The binder covers a patch of a STAS domain-containing protein from Gammaproteobacteria: a short helix, the long loop after it, and parts of a strand and another helix. The patch mixes nonpolar side chains with glycines and positively charged residues.

Target sequence: MDNIAISRKQLGGESPMVASEVFDSCIYTGLFGTIDSARMEAITAKLTDMVESSNSDFVVIDLSNVDAIDTSVASQLVRAADTMVLVGAKPVFCGLRGVIARTMANAGVALGRHLIVRDLKAATKFCIQKSGYDLVPTALTRSNEEY

Starting minibinder, 94 residues: MEELLEQALEILAGDEDTPDNAAIAALLLLQVLAAAAKELSKKEFKKFVESKKAQKLIKRVKEIVKRRKDAGDPLSKYYEEMLRRALQIIEDLQ

Here is the predicted structure of the unmutated complex.
């Protein structure tokens, strides 16, 4: 059944995040609204716990509903992604908006090597394909012909 | 490096001409070039920048930024500075 969890009250107050295990090895994390430094720290801790307990290979960090961040949160976002790598998951950012991109650039945050894709659809496709599955249309791709 | 470059090109393959797209384009170019400069040797970086896909990304970002300037976007100086900073990485490694 549906196991999407909304964790707004688990962080000592309303937290602007939704997190759920979407596939066997992929966690979806949707961030919302205006995020300050304290809330970003709490989001990171919760997400780290989820990744560790689920043995997920991927964490999708969806920014499409984030209205504003400050410069300290821009740095914390990249640091949170670094933490996901340390606990064994590959972060995938999606839904990057212009206002967020400008804040990150002003903070000197270059996103490092963390992957950015257009939207949740692209992120889901990426995670499925990297998990050893392929989204095969009615015709096979050239790479599948080697089998 | 190939994944970052391919995903940047895919993001920018959309045909939206918006202020958000210009900021995203400049940030993506900065990300790709900064990551390549950090990961690759100087010789490998030059080969990477000269590659067909990297040149396509650079050209696409320049087009997007120019379009916002030509449209009279009040933030065009901001996008141009972001582009300049990204391209400075190439100059610094030559």
């Amino acid at each position: 059944m549906d196991n999407i969890a909304i964790s707004r009250k688990q962080l000592g107050g309303e937290s602007p995040m939704v997190a759920s295990e979407v596939f066997d090895s992929c966690i979806y994390t949707g961030l919302f609204g205006t995020i300050d430094s304290a809330r970003m720290e709490a989001i990171t801790a919760k997400l780290t716990d989820m990744v560790e307990s689920s043995n997920s290979d991927f964490v999708v960090i969806d920014l499409s509903n984030v209205d504003a961040i400050d410069t300290s949160v821009a740095s914390q976002l990249v640091r949170a992604a670094d933490t996901m790598v340390l606990v064994g998951a590959k972060p995938v950012f999606c839904g990057l908006r212009g206002v967020i991109a400008r804040t990150m650039a002003n903070a000197g945050v270059a996103l490092g090597r963390h992957l950015i894709v257009r939207d949740l659809k692209a992120a889901t496709k990426f995670c499925i394909q990297k998990s050893g599955y392929d989204l095969v249309p009615t015709a096979l791709t050239r790479s599948n012909e080697e089998y | 490096m190939e994944e970052l470059l391919e995903q940047a090109l895919e993001i920018l393959a959309g045909d939206e001409d918006t202020p958000d797209n210009a900021a995203i384009a400049a940030l993506l170019l900065l990300q790709v070039l900064a990551a390549a400069a950090k990961e690759l040797s100087k010789k490998e970086f030059k080969k990477f920048v000269e590659s067909k896909k990297a040149q396509k990304l650079i050209k696409r970002v320049k087009e997007i930024v120019k379009r916002r300037k030509d449209a009279g976007d009040p933030l065009s100086k901001y996008y141009e500075e972001m582009l300049r900073r990204a391209l400075q990485i190439i100059e610094d490694l030559q």

Every structure and every effect on binding in this ranked series of variants comes from computation, not experiment.

## Step 1: A23Q+Y79G

The starting binder has no reliable pose, so the contacts of its Ala23 (helix 2) and Tyr79 (helix 5) are unknown. Does A23Q+Y79G hold the target more firmly?

Prediction: No, less firmly. The variant also lacks a dependable pose, so contacts cannot explain why.

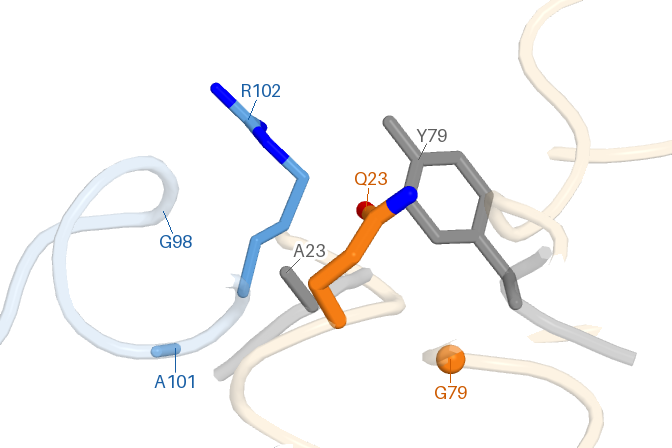
A23Q+Y79G, with old side chains in gray, new ones in orange, and target Gly98, Ala101 and Arg102 in blue. The close-ups each come from a single predicted structure, whose polar contacts are dashed; the description keeps to bonds found in a majority of the models.

## Step 2: L4K+I24V

Binder Leu4 (helix 1) and Ile24 (helix 2) likewise have no known partners. What does L4K+I24V do to binding?

Prediction: It reduces binding. No trustworthy pose emerges to suggest a reason, and the start remains the best design so far.

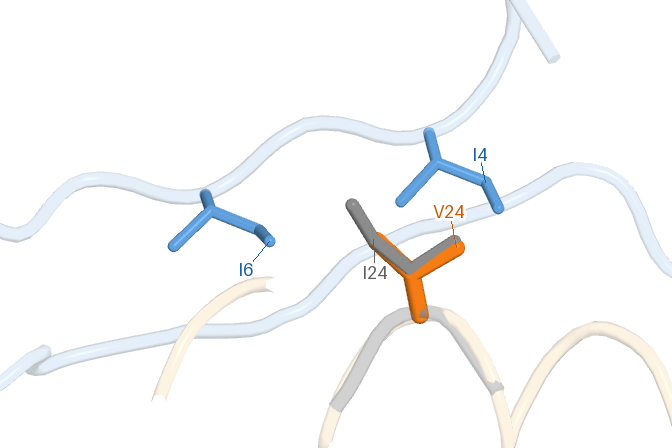
I24V with target Ile4 and Ile6, the old binder overlaid on the new pose.

## Step 3: I11Y

Ile11, in binder helix 1, has no assignable contacts either. Would I11Y raise or lower binding?

Prediction: Raise it greatly, and the change is kept. The binder now has a defined pose, with Tyr11 lying against target Ile116, Val117 and Arg118 and making a backbone hydrogen bond to Arg118. The broad ring probably anchors this loop better than branched isoleucine can.

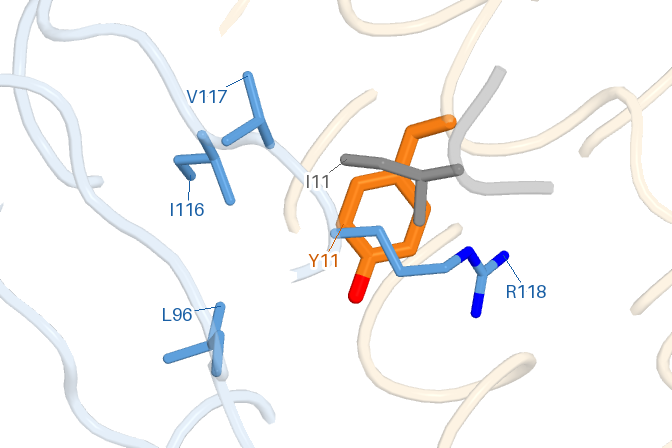
I11Y with target Leu96, Ile116, Val117 and Arg118.

## Step 4: L27M+L30K

In binder helix 2, Leu27 touches target Ala101, Met104 and Ala105, and Leu30 also meets Ala105. Is L27M+L30K favourable or unfavourable?

Prediction: Unfavourable. Met27 contacts target Leu96, Ala101 and Leu111, Lys30 finds no lasting partner, and binder Ile24 gains target Arg97. Uncovering the target's nonpolar Ala105 may be the cost, though neither change is tested alone.

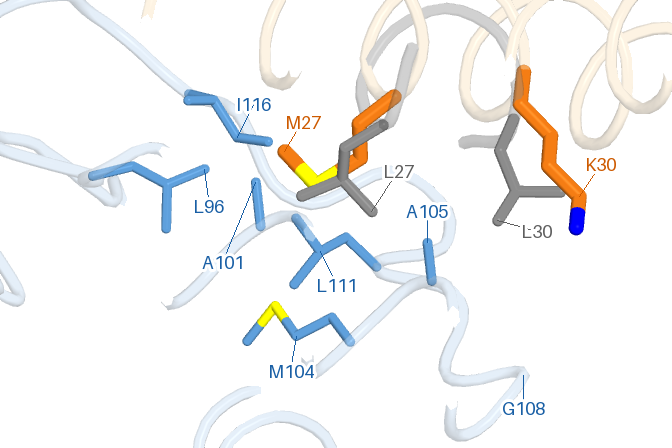
L27M+L30K with target Leu96, Ala101, Met104, Ala105 and Leu111.

## Step 5: D20T

Asp20, in binder helix 2, rests against target Gly98. Does D20T bind more firmly than the best design so far?

Prediction: No, far less firmly. The binder can no longer be placed reliably. Gly98 begins a target helix, where free backbone NH groups plausibly suit a carboxylate better than neutral threonine.

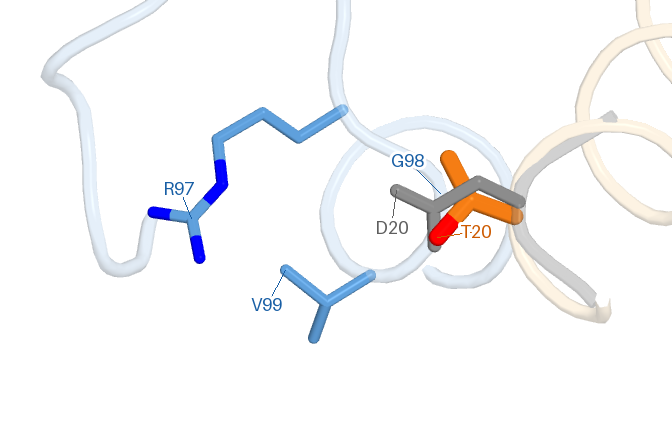
D20T overlaid on the earlier pose, with target Arg97, Gly98 and Val99.

## Step 6: N21E+A34M

In binder helix 2, Asn21 grazes target Arg118, while Ala34 has no consistent contact. How does N21E+A34M affect binding?

Prediction: It enhances binding, and both changes carry forward. Glu21 forms a salt bridge with target Arg118, and Met34 just reaches target Gly108 and Ala110. Charge pairing, longer nonpolar reach or both could be responsible.

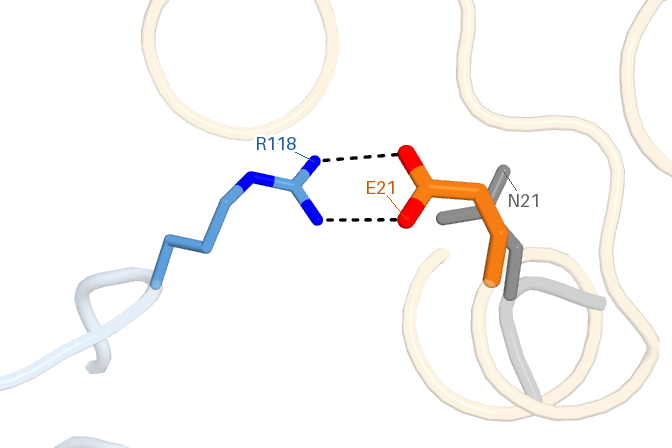
N21E with target Arg118.

## Step 7: M1Y

Met1, in the loop at the binder's tip, brushes target Arg113. Would M1Y strengthen or weaken binding?

Prediction: Weaken it sharply. Tyr1 makes no stable contact. Binder Leu4 gains target Leu115, while binder Ala35 and Lys38 approach target Arg113. Repulsion between that lysine and arginine may contribute.

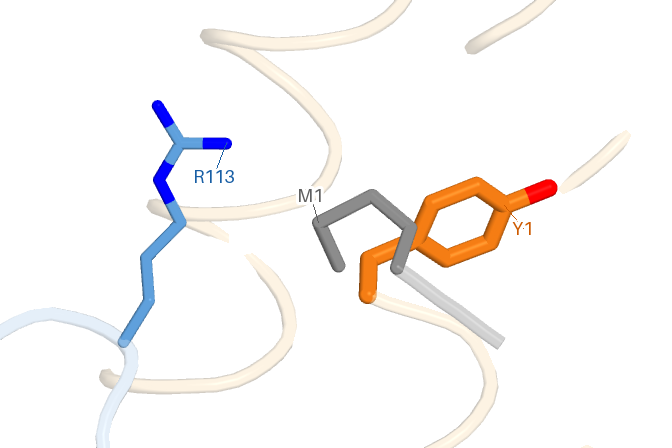
M1Y with target Arg113.

## Step 8: L4E

Leu4, in binder helix 1, leans on target Arg113. Is L4E favourable or unfavourable?

Prediction: Strongly unfavourable. Glu4 keeps that contact and adds a salt bridge, and binder Gln31 gains contacts with target Leu111 and Gly112. These gains do not explain the loss; perhaps partly burying a charge costs more than the pairing returns.

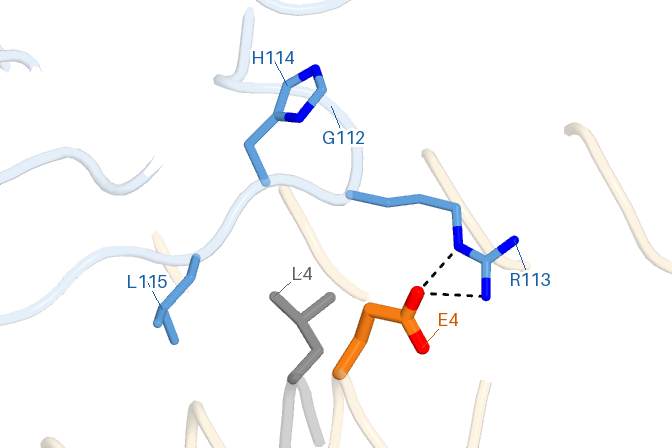
L4E with target Gly112, Arg113, His114 and Leu115.

## Step 9: E3R+E21I

Glu3, in binder helix 1, forms salt bridges with target Lys90 and Lys130 and touches Leu115 and Phe126. Binder Glu21 pairs with target Arg118. Does E3R+E21I grip the target more firmly?

Prediction: No, far less firmly. The pose becomes uncertain. Arginine facing two lysines is a likely cause, although the simultaneous loss of Glu21 may matter too.

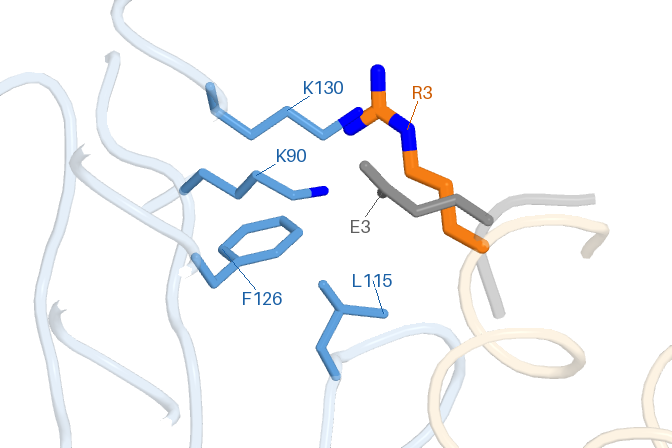
E3R overlaid on the earlier pose, with target Lys90, Leu115, Phe126 and Lys130.

## Step 10: Q31N

Gln31, in binder helix 2, touches target Ala110 and hydrogen-bonds to the backbone of Gly112 and His114. What does Q31N mean for binding?

Prediction: Reduced binding. Asn31 keeps those partners and adds packing and a backbone bond to target Leu111, while binder Leu4 gains target Leu115. The contacts leave the decline unexplained, though a shorter amide might bond with poorer geometry.

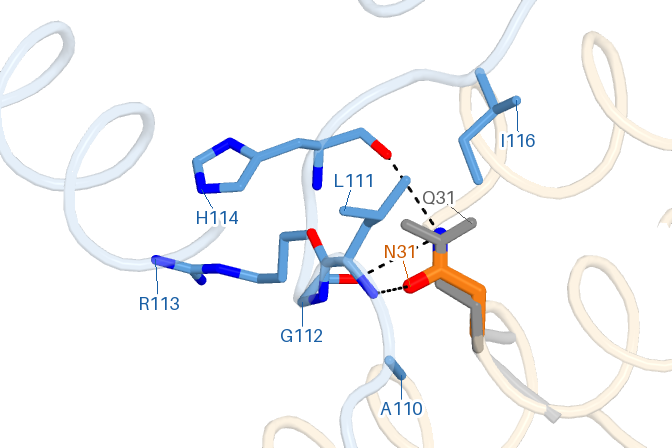
Q31N with target Ala110, Leu111, Gly112 and His114.

## Step 11: E21Y

Glu21, in binder helix 2, makes a salt bridge with target Arg118. Would E21Y raise or lower binding?

Prediction: Neither; binding stays about the same, and Glu21 remains. Tyr21 only skims Arg118, and binder Leu4 picks up target Leu115. The salt bridge therefore seems dispensable, at least when tyrosine replaces it.

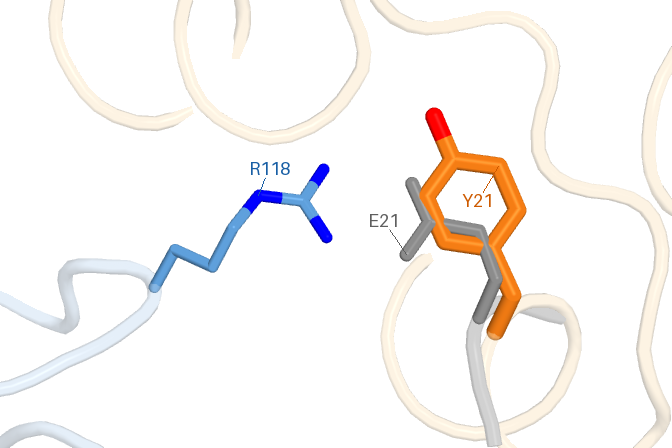
E21Y with target Arg118.

## Step 12: Q31N+R85K

Binder Gln31 engages target Ala110, Gly112 and His114, while Arg85, in binder helix 5, hydrogen-bonds to the backbone of target Ala105. Is Q31N+R85K favourable or unfavourable?

Prediction: Unfavourable. Asn31 again adds target Leu111, binder Leu4 gains target Leu115, and Lys85 bonds to the backbone of target Asn106 instead. Binder Asp20 loses its hydrogen bond to target Gly98, and binder Ile24 leaves target Leu96. Since Q31N alone also falls behind, R85K cannot be assigned the blame.

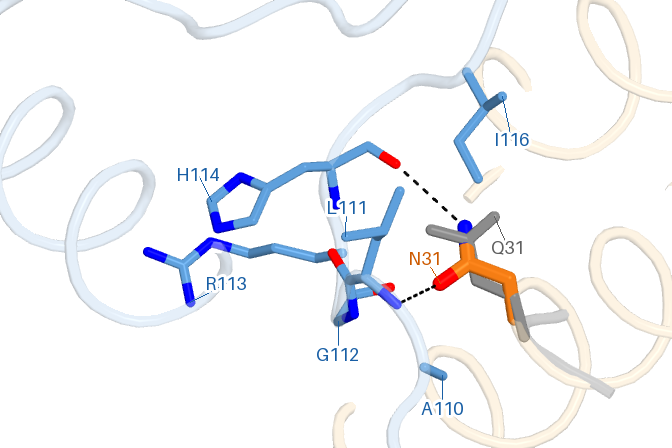
Q31N with the target loop from Ala110 to His114, and Ile116.

## Step 13: M82F

Met82, in binder helix 5, sits against target Arg102 and Ala105. Does M82F hold the target more firmly?

Prediction: No, less firmly. Phe82 keeps both partners and adds target Asn106, so lost contacts are not the explanation. A rigid ring may fit less comfortably than flexible methionine.

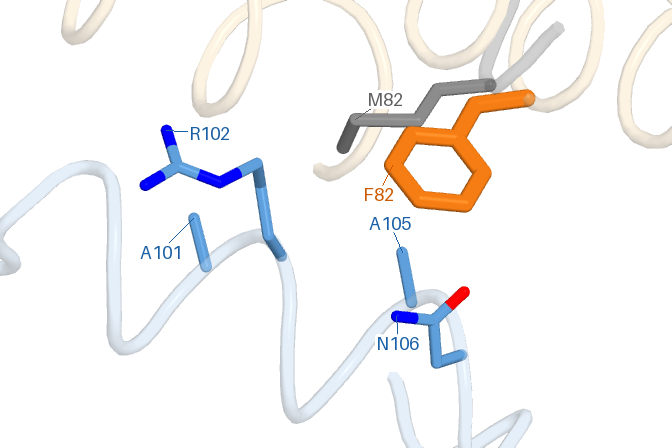
M82F with target Ala101, Arg102, Ala105 and Asn106.

## Step 14: L30Q+E39D

In binder helix 2, Leu30 lightly touches target Ala105, and Glu39 lies against target Arg113 in a salt bridge. How does L30Q+E39D affect binding?

Prediction: It enhances binding, and both changes are kept. Gln30 presses against Ala105 and hydrogen-bonds to its backbone, while Asp39 retains only the salt bridge. Binder Met82 and Arg85 release Ala105, Arg85 bonds to target Asn106, and binder Leu4 gains target Leu115. Glutamine's new bond plausibly helps, but its effect is not isolated.

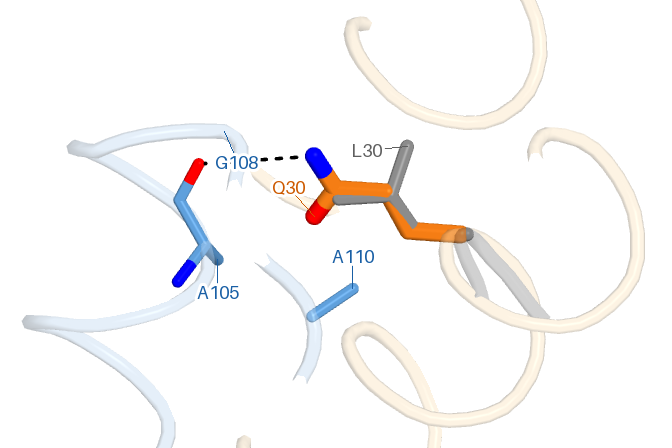
L30Q with target Ala105, Gly108 and Ala110.

## Step 15: Q30N+K38R

In binder helix 2, Gln30 bonds to the backbone of target Ala105, and Lys38 lies near the like-charged target Arg113. Would Q30N+K38R raise or lower binding?

Prediction: Lower it, most likely. Asn30 loses Ala105 and merely grazes target Ala110, Arg38 still faces a positive charge, and binder Arg85 loses target Asn106. Asparagine is probably too short, though K38R may share the cost.

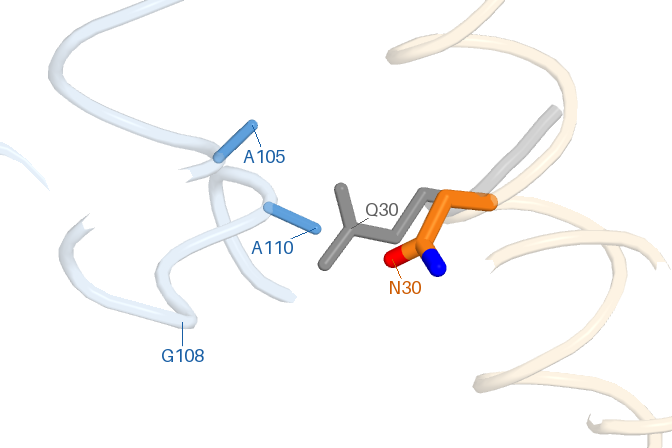
Q30N with target Ala105, Gly108 and Ala110.

## What this target wants

The best design overall comes from step 14. It carries I11Y+N21E+L30Q+A34M+E39D and is predicted to bind far better than the start, through a well-defined interface.

Final sequence: MEELLEQALEYLAGDEDTPDEAAIAALLLQQVLMAAAKDLSKKEFKKFVESKKAQKLIKRVKEIVKRRKDAGDPLSKYYEEMLRRALQIIEDLQ

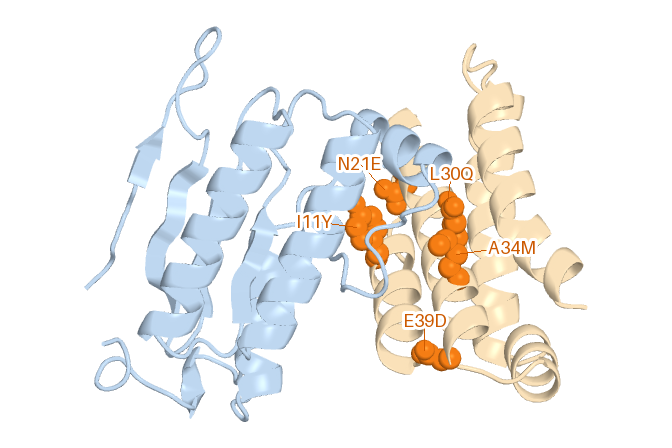
The final complex, with the target pale blue, the binder pale orange, and side chains differing from the start as orange spheres.

On binder helix 1, the predictions favour tyrosine at 11 against target Ile116 to Arg118, the only gain traced to a single change. They also favour leucine at 4, methionine at the neighbouring tip and, less certainly, an acid at 3 facing target Lys90 and Lys130.

On helix 2, they favour aspartate at 20 beside target Gly98 and glutamine at 31 reaching the target's loop backbone. Paired changes suggest leucine at 27, glutamine at 30, methionine at 34 and aspartate at 39, while 21 accepts glutamate or tyrosine. On helix 5, methionine is preferred to phenylalanine at 82, and Arg85 supplies a hydrogen bond.

The predictions argue against shortening those glutamines, putting an acid at 4, or facing the target's lysines with positive charge. An extra contact, even a salt bridge, does not guarantee better predicted binding.